# Reading a nanobody's interface with a DUF309 protein

A lysine projects from a helix of the DUF309 domain-containing protein from Roseobacteraceae, offering a positive charge to the nanobody studied here. Every structure and outcome below is computed, and none rests on a binding measurement.

Target: MIDPDSGGRLPPHVYIPGQTPRHPENWFDAIKDSVTPDTKVEDLHQTDAFKTGLLYLKGGYFWECHEVLEAVWMQTPPASVEREMVQSLIQLANARLKILMGRPDAARRLCVMVDEHLQRCMPPQPILGLATEEVRGWLNAVRRELGQAI

Starting binder: EVQLLESGGGEVQPGGSLRLSCAASGFTFSDYDMSWYRQAPGKQREWVSVIDTDGDTDYAESVKGRFTISRDNAKNTLYLQMSSLRAEDTAVYYCAKRTYSNDEWSGLNPDYWGQGTLVTVKP

The predicted pose of the binder on its target:
């Protein structure tokens, strides 16, 4: 569900490489600029980039989700649970994009990476406002679509 | 250390052809999407083409039908075959590695870049 008060930053179409047009390179700059070098890790979940990334993931904008969440990822500390959480979201978006591109084997490999990141999302919960088990539910839905055992 | 080394640039007449190469090292080349970008004098850098890990490709509208991206994973090499070159194709061409979030990332730049190779299409 798209929250009209959180953005209206939907691009005009979903980018599926080889099938639809690529967005202008600067289209997402205002969203990505919501994260700065001064943004504290505990505030990352409140940024436009993070909120929009989740909106894109839910709405089927998977390449776009990856694009904006990279800005959030950049400000996560190495080896942190926040980095693991953001990496899991990005790779889940990538897996769903590979399904749209007709590449289920690539999607299955990416789901393995998501599971590995989620296993490293240690307590305390939530991480960036997300419960790890909620994101695992999203992963499991993708794995069911791909015919993987859960 | 990631290294991307472009070559194959030069001067060409309109309608001519060139083949650019990008030698990659310091990462598992076959695991990453690879792209070409270009930057004309006084202009912003623009995306030209991408090839993903499964070999699927996409192109900017301005080059579609004239440029072909390819990769040779055994040689860790990315290619851009350019044909029907026009004056507006004059630019420095950069090879770029798409970052996956499971790798260390060194800044806000979206990709690792090579040093570039100059293509000049005479007016």
């Amino acid at each position: 569900m798209i929250d009209p008060d959180s953005g209206g930053r939907l691009p005009p179409h979903v980018y599926i490489p080889g099938q639809t047009p690529r967005h202008p390179e600067n289209w997402f700059d205002a969203i990505k600029d919501s994260v700065t070098p001064d943004t504290k890790v505990e505030d990352l979940h409140q940024t436009d980039a993070f909120k929009t990334g989740l909106l894109y993931l839910k709405g089927g904008y998977f390449w776009e989700c990856h694009e904006v969440l990279e800005a959030v990822w950049m400000q996560t500390p190495p080896a942190s649970v926040e980095r693991e959480m953001v990496q899991s979201l990005i790779q889940l978006a990538n897996a769903r994009l590979k399904i749209l591109m007709g590449r289920p084997d690539a999607a299955r490999r990416l789901c393995v990476m998501v599971d590995e990141h989620l296993q490293r999302c240690m307590p305390p919960q939530p991480i960036l406002g997300l419960a790890t088990e909620e994101v695992r539910g999203w992963l499991n839905a993708v794995r069911r679509e791909l015919g993987q055992a859960i | 250390e990631v290294q991307l080394l472009e070559s194959g640039g030069g001067e060409v007449q309109p309608g001519g052809s060139l083949r650019l190469s990008c030698a990659a090292s310091g990462f598992t080349f076959s695991d990453y999407d690879m792209s070409w970008y270009r930057q004309a004098p006084g202009k912003q850098r623009e995306w030209v083409s991408v090839i993903d890990t499964d070999g699927d490709t996409d192109y900017a509208e301005s080059v579609k039908g004239r440029f072909t991206i390819s990769r040779d994973n055994a040689k860790n090499t990315l290619y851009l075959q350019m044909s029907s070159l026009r004056a507006e194709d004059t630019a420095v061409y950069y090879c770029a590695k798409r970052t996956y979030s499971n790798d260390e990332w060194s800044g806000l730049n979206p990709d690792y870049w090579g040093q570039g190779t100059l293509v000049t299409v005479k007016p």

Residues are numbered sequentially along each chain, not by an antibody scheme. Each round mutates the parent, the best binder so far, and is judged against it.

## CDR2 and the middle of CDR3

Round 1. Swapping in p.Asp52Asn, p.Asp58Glu and p.Asn102Leu is predicted to weaken binding. In the parent, Asp52 forms a salt bridge with target Lys98, Asp58 hydrogen-bonds to target Tyr15, and Asn102 grazes target Gln87, Gln91 and Met113. The variant cannot be placed reliably. Losing a charge or lengthening an acid could be responsible, but the effects are inseparable here. The parent stays.

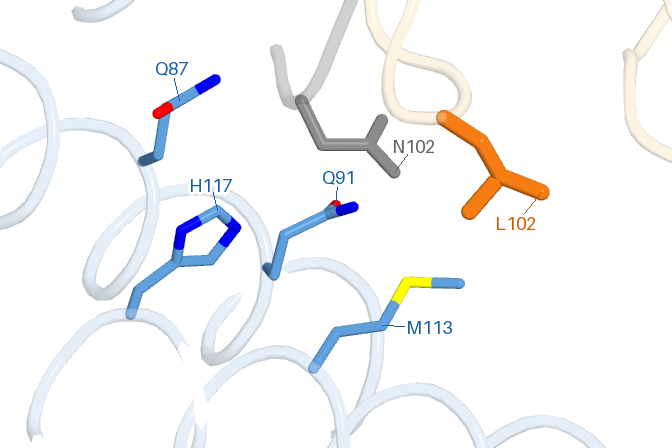
The p.Asn102Leu site, old side chain gray and new one orange, with target Gln87, Gln91, Met113 and His117 in blue. Only one of the repeated predictions is pictured each time, with dashes for its possible hydrogen bonds; the text follows the consensus of the predictions, so the two can differ.

Round 2. Here is the call for p.Glu104Phe: predicted binding is up. The glutamate has no lasting partner, while the phenylalanine brushes target Gln91 and Leu110. The binder repositions, bringing its Asp56 against target Met101 and Arg103 and pairing its Asp103 with target Arg109. The benefit may owe more to this resettling than to the ring's light contact. This variant becomes the parent.

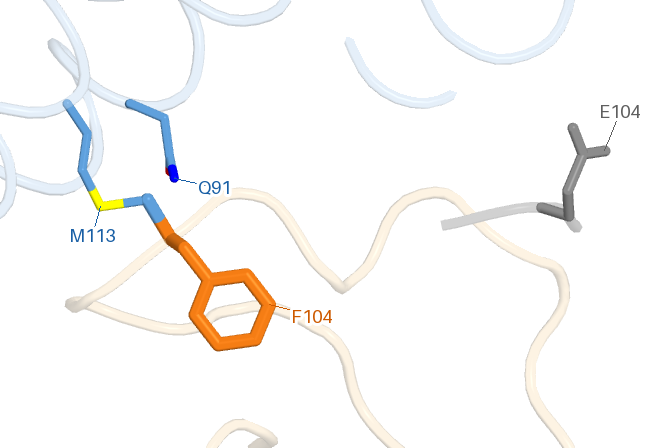
The p.Glu104Phe site with target Gln91 and Met113.

Round 3. Per the model, p.Tyr100Arg probably does not alter affinity. Tyrosine only skims target His66 and Glu70; arginine hydrogen-bonds to the former, pairs with the latter and leans on target Trp73. However, binder Asp103 loses its salt bridge and approaches the like charge of target Glu70, which may cancel the gain. The parent is kept.

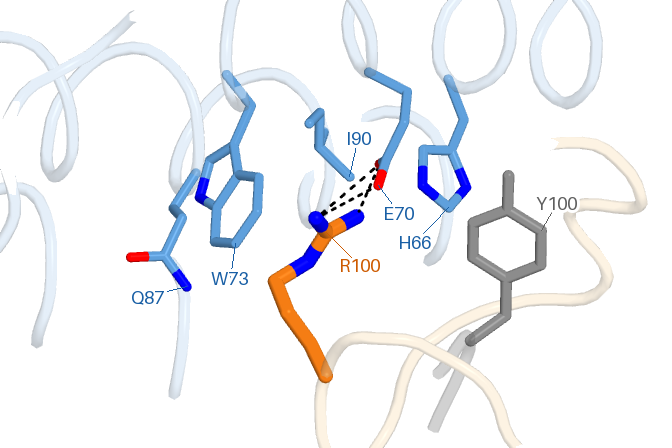
The p.Tyr100Arg site with target His66, Glu70 and Trp73.

## The CDR2 aspartates and the flanks of CDR3

Round 4. By the model's reckoning, the variant with p.Asp54Val, p.Asp58Phe and p.Leu108Ile binds far more weakly than the parent. There, Asp54 bridges to target Lys98 and Arg109, Asp58 hydrogen-bonds to target Tyr15 and the Gly18 backbone, and Leu108 rests on target Glu70. No trustworthy complex emerges for the variant, which is dropped. Hydrophobic side chains cannot replace those polar bonds, a likely cause.

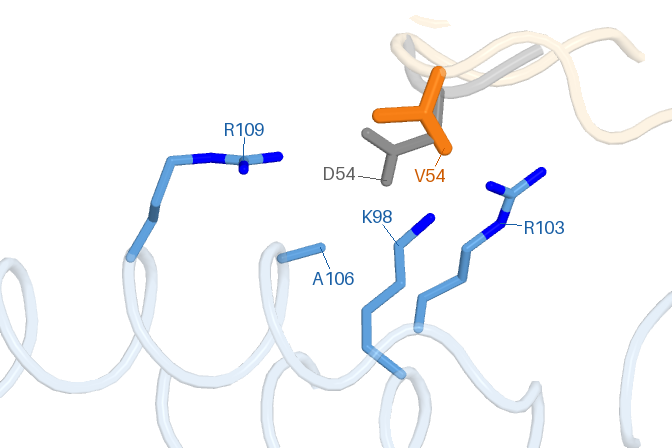
The p.Asp54Val site with target Lys98, Arg103, Ala106 and Arg109.

Round 5. Swapping in p.Leu108Glu is expected to leave an equally good binder. The leucine's contact with target Glu70 disappears, and the glutamate finds no stable partner. As the binder shifts, its Pro110 meets target Met74, perhaps compensating. The parent keeps leucine.

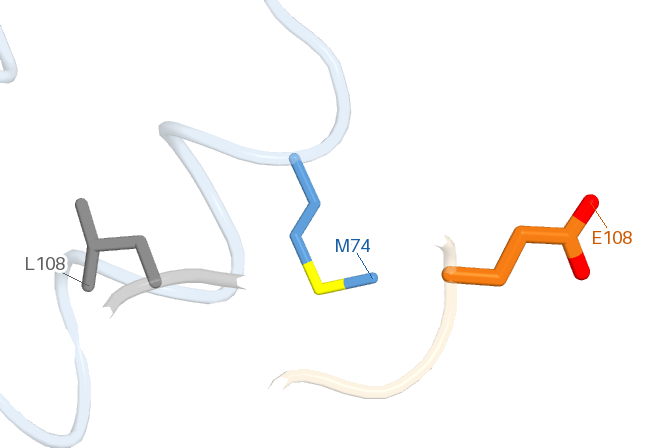
The p.Leu108Glu site with target Met74.

Round 6. The call for p.Asn109Met is that computed binding is flat. Asparagine hardly reaches target Glu70, and methionine holds nothing steadily. In the altered pose, binder Phe104 meets target Lys98 while binder Asp103 loses its salt bridge, apparently part of an even trade. The mutation is not retained.

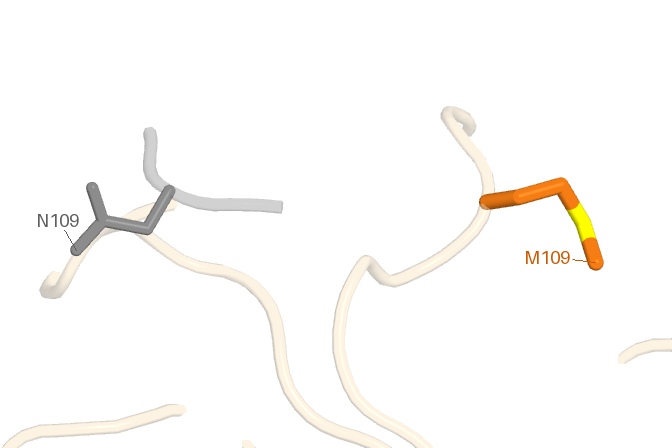
The p.Asn109Met site, with no target residue near enough to draw.

Round 7. Per the model, p.Thr99His probably leaves affinity unchanged. Neither side chain engages the target consistently, which may explain the indifference. The bridge from binder Asp103 to target Arg109 goes again, suggesting that it contributes little. The parent stands.

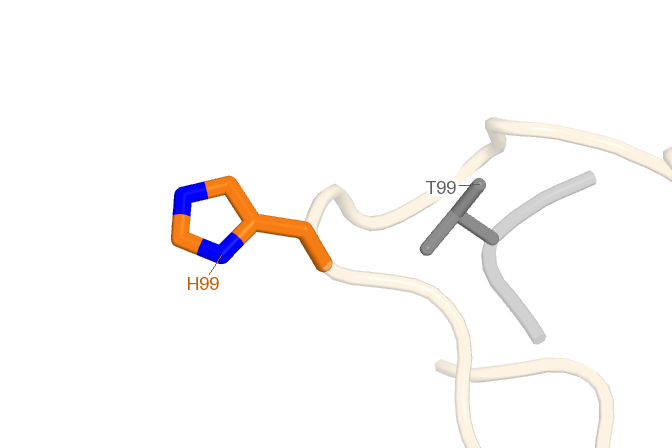
The p.Thr99His site, with no target residue within drawing range.

## Facing the target's helices

Round 8. By the model's reckoning, combining p.Tyr100Asp, p.Asn102Val and p.Trp105Thr gives a weaker binder than the parent. The old residues touch little. Now Asp100 hydrogen-bonds to target Gln87, Val102 grazes target Asn94, and Thr105 sits against target Trp63 and His66. Yet the binder moves: its Asp54 trades target Lys98 for Arg103, and its Asp56 loses packing. Disturbing CDR2 may outweigh the new contacts, and the set is discarded.

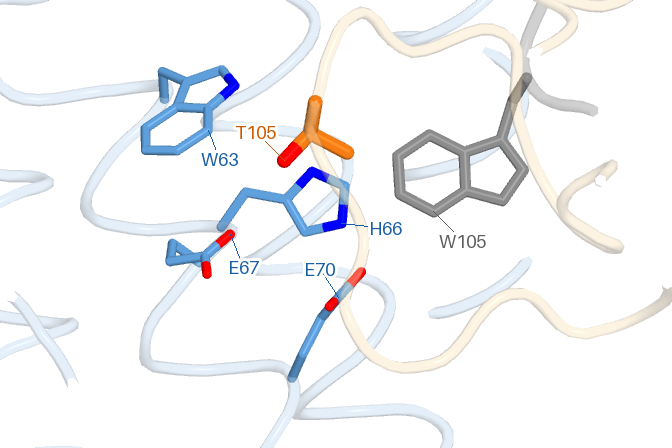
The p.Trp105Thr site with target Trp63, His66, Glu67 and Glu70.

Round 9. Swapping in p.Asp52Ala leaves a weaker binder in the prediction. Short, neutral alanine scarcely reaches target Lys98, where aspartate makes a salt bridge. A new hydrogen bond from binder Ser106 to target Glu70 seems insufficient to repay that loss. Asp52 stays.

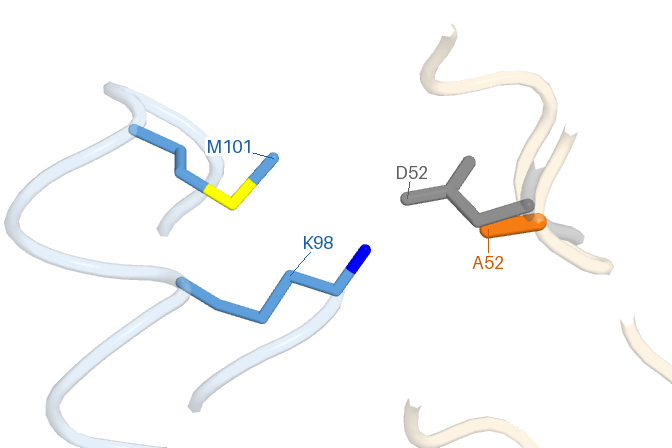
The p.Asp52Ala site with target Lys98 and Met101.

Round 10. Here is the call for p.Asn102Gly: modelled binding is flat. Asparagine has no persistent contact in this parent, whereas glycine hydrogen-bonds through its backbone to target Gln91. Binder Asp103 loses its bridge once more. Glycine's added flexibility could offset the new bond, and the parent is unchanged.

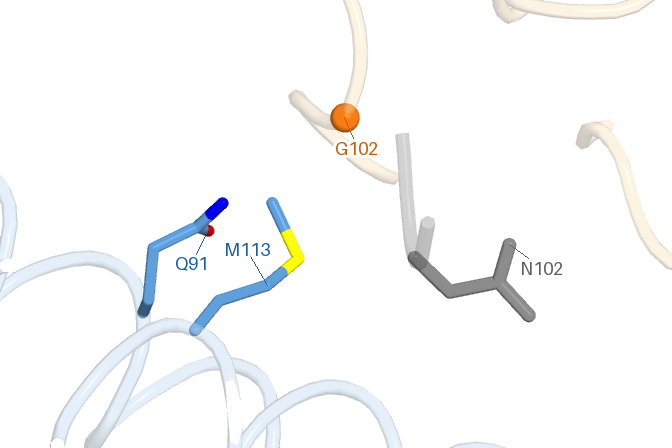
The p.Asn102Gly site with target Gln91 and Met113.

Round 11. Per the model, the combination of p.Asn102Leu, p.Leu108Ser and p.Asn109Arg probably boosts affinity. Previously unengaged, binder position 102 now lies against target Trp73. Ser108 exchanges packing on target Glu70 for a hydrogen bond to target Glu67, and binder Arg109 replaces a glancing contact with a salt bridge to target Asp29. A hydroxyl and a positive charge plausibly suit these acids, though no mutation can be credited alone. All three enter the parent.

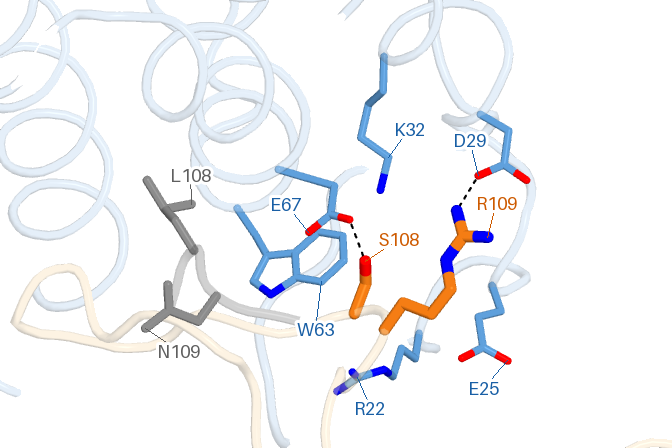
The p.Leu108Ser and p.Asn109Arg sites with target Glu25, Asp29, Lys32 and Glu67.

## Around target Lys98, Met101 and the Pro17 loop

Round 12. By the model's reckoning, the variant carrying p.Asp52Arg, p.Asp56Tyr and p.Leu102Ser is a much weaker binder. The parent's Asp52 and Asp56 both pair with target Lys98, Asp56 also pairs with target Arg103, and Leu102 touches target Trp73. The variant has no dependable placement and is set aside. Removing acids and adding a positive charge beside a basic patch is a likely reason.

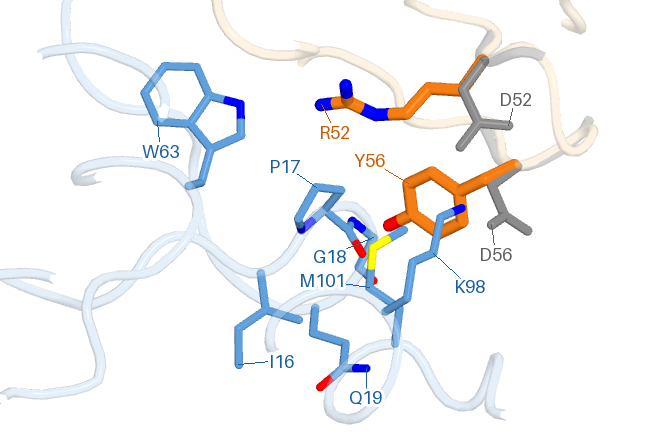
The p.Asp56Tyr and p.Asp52Arg sites with target Pro17, Trp63, Lys98 and Met101.

Round 13. Swapping in p.Leu102Thr, p.Trp105Tyr and p.Arg109Lys is expected to weaken binding. Lysine preserves the bridge to target Asp29. Threonine, however, loses target Trp73, and tyrosine loses the contacts that Trp105 makes in this parent with target Pro17 and Met101. Reduced nonpolar packing is a plausible cost, so the result makes chemical sense. The parent remains.

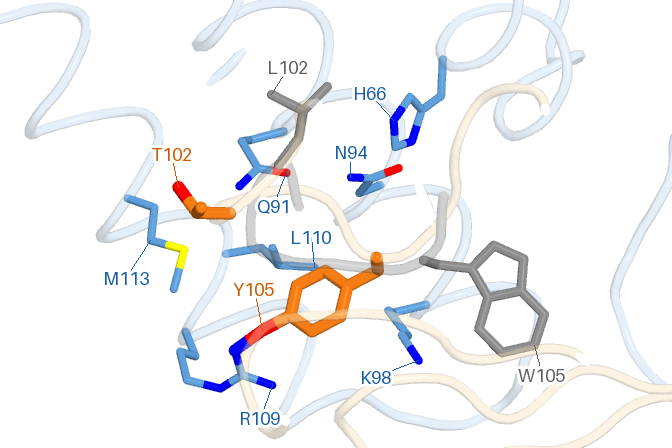
The p.Trp105Tyr and p.Leu102Thr sites with target His66, Gln91, Asn94, Lys98 and Leu110.

Round 14. The call for p.Asp58Tyr is that predicted binding is sharply down. The aspartate nestles against target Pro17 and hydrogen-bonds to target Tyr15 and the Gly18 backbone. With tyrosine, no convincing arrangement is found. This lone mutation suggests that the loop needs a compact hydrogen-bond acceptor, consistent with the sets containing glutamate or phenylalanine here. Asp58 is retained.

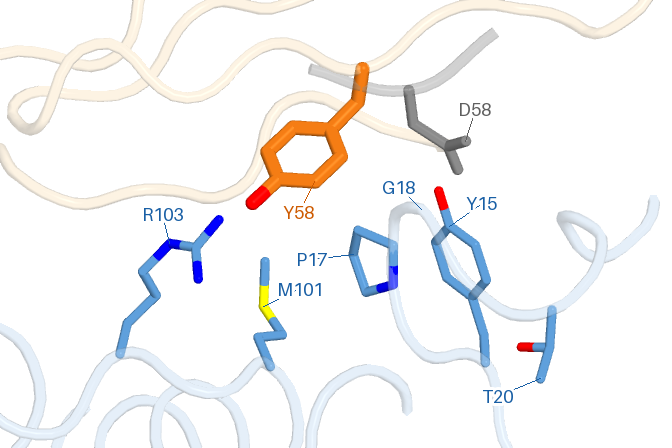
The p.Asp58Tyr site with target Tyr15, Pro17, Gly18 and Thr20.

Round 15. Per the model, p.Asp52Thr probably lowers affinity. Threonine fails to hold target Lys98, and binder Asp54 also loses its bridge to target Arg109. As with alanine, the missing negative charge is the simplest explanation. The parent keeps its aspartate.

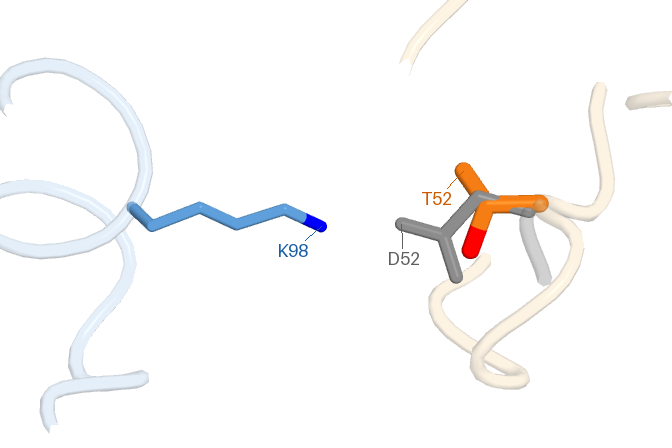
The p.Asp52Thr site with target Lys98.

Round 16. By the model's reckoning, the p.Trp105Leu variant is a stronger binder than the parent. Leucine maintains the packing against target Pro17 and Met101 and adds a backbone hydrogen bond to target Trp63. A smaller but still nonpolar side chain may let the main chain settle closer. The mutation is carried forward.

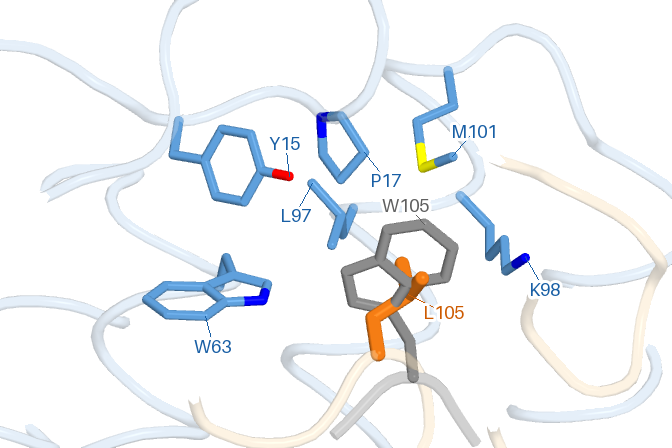
The p.Trp105Leu site with target Pro17, Trp63 and Met101.

## The whole interface

The best design overall carries p.Asn102Leu, p.Glu104Phe, p.Trp105Leu, p.Leu108Ser and p.Asn109Arg. It is predicted to bind far better than the start, although confidence in its modelled interface is only moderate.

Final binder: EVQLLESGGGEVQPGGSLRLSCAASGFTFSDYDMSWYRQAPGKQREWVSVIDTDGDTDYAESVKGRFTISRDNAKNTLYLQMSSLRAEDTAVYYCAKRTYSLDFLSGSRPDYWGQGTLVTVKP

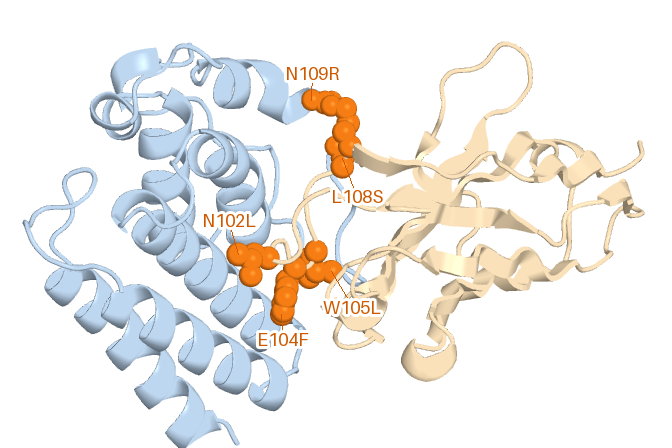
The final complex, with the target pale blue, the binder pale orange and side chains that differ from the start as orange spheres.

The predictions favor an acidic CDR2. Binder Asp52, Asp54 and Asp56 gather around target Lys98 and the nearby arginines, while binder Asp58 holds the target loop from Tyr15 to Gly18. The evidence is clearest at positions 52 and 58, each mutated alone.

In CDR3, they favor leucine at 105 against target Pro17 and Met101, and phenylalanine at 104, which ends up on target Asn94. Binder Leu102, Ser108 and Arg109 are supported as a group: in the final complex they bond, respectively, to target Gln91 through the leucine's backbone, to the backbone of target Glu25, and to target Asp29.

The predictions argue against removing the charge at binder position 52, putting a bulky ring at 58, or making 102 and 105 more polar together. Extra CDR3 contacts appear to be a poor bargain when they displace CDR2 from its partners.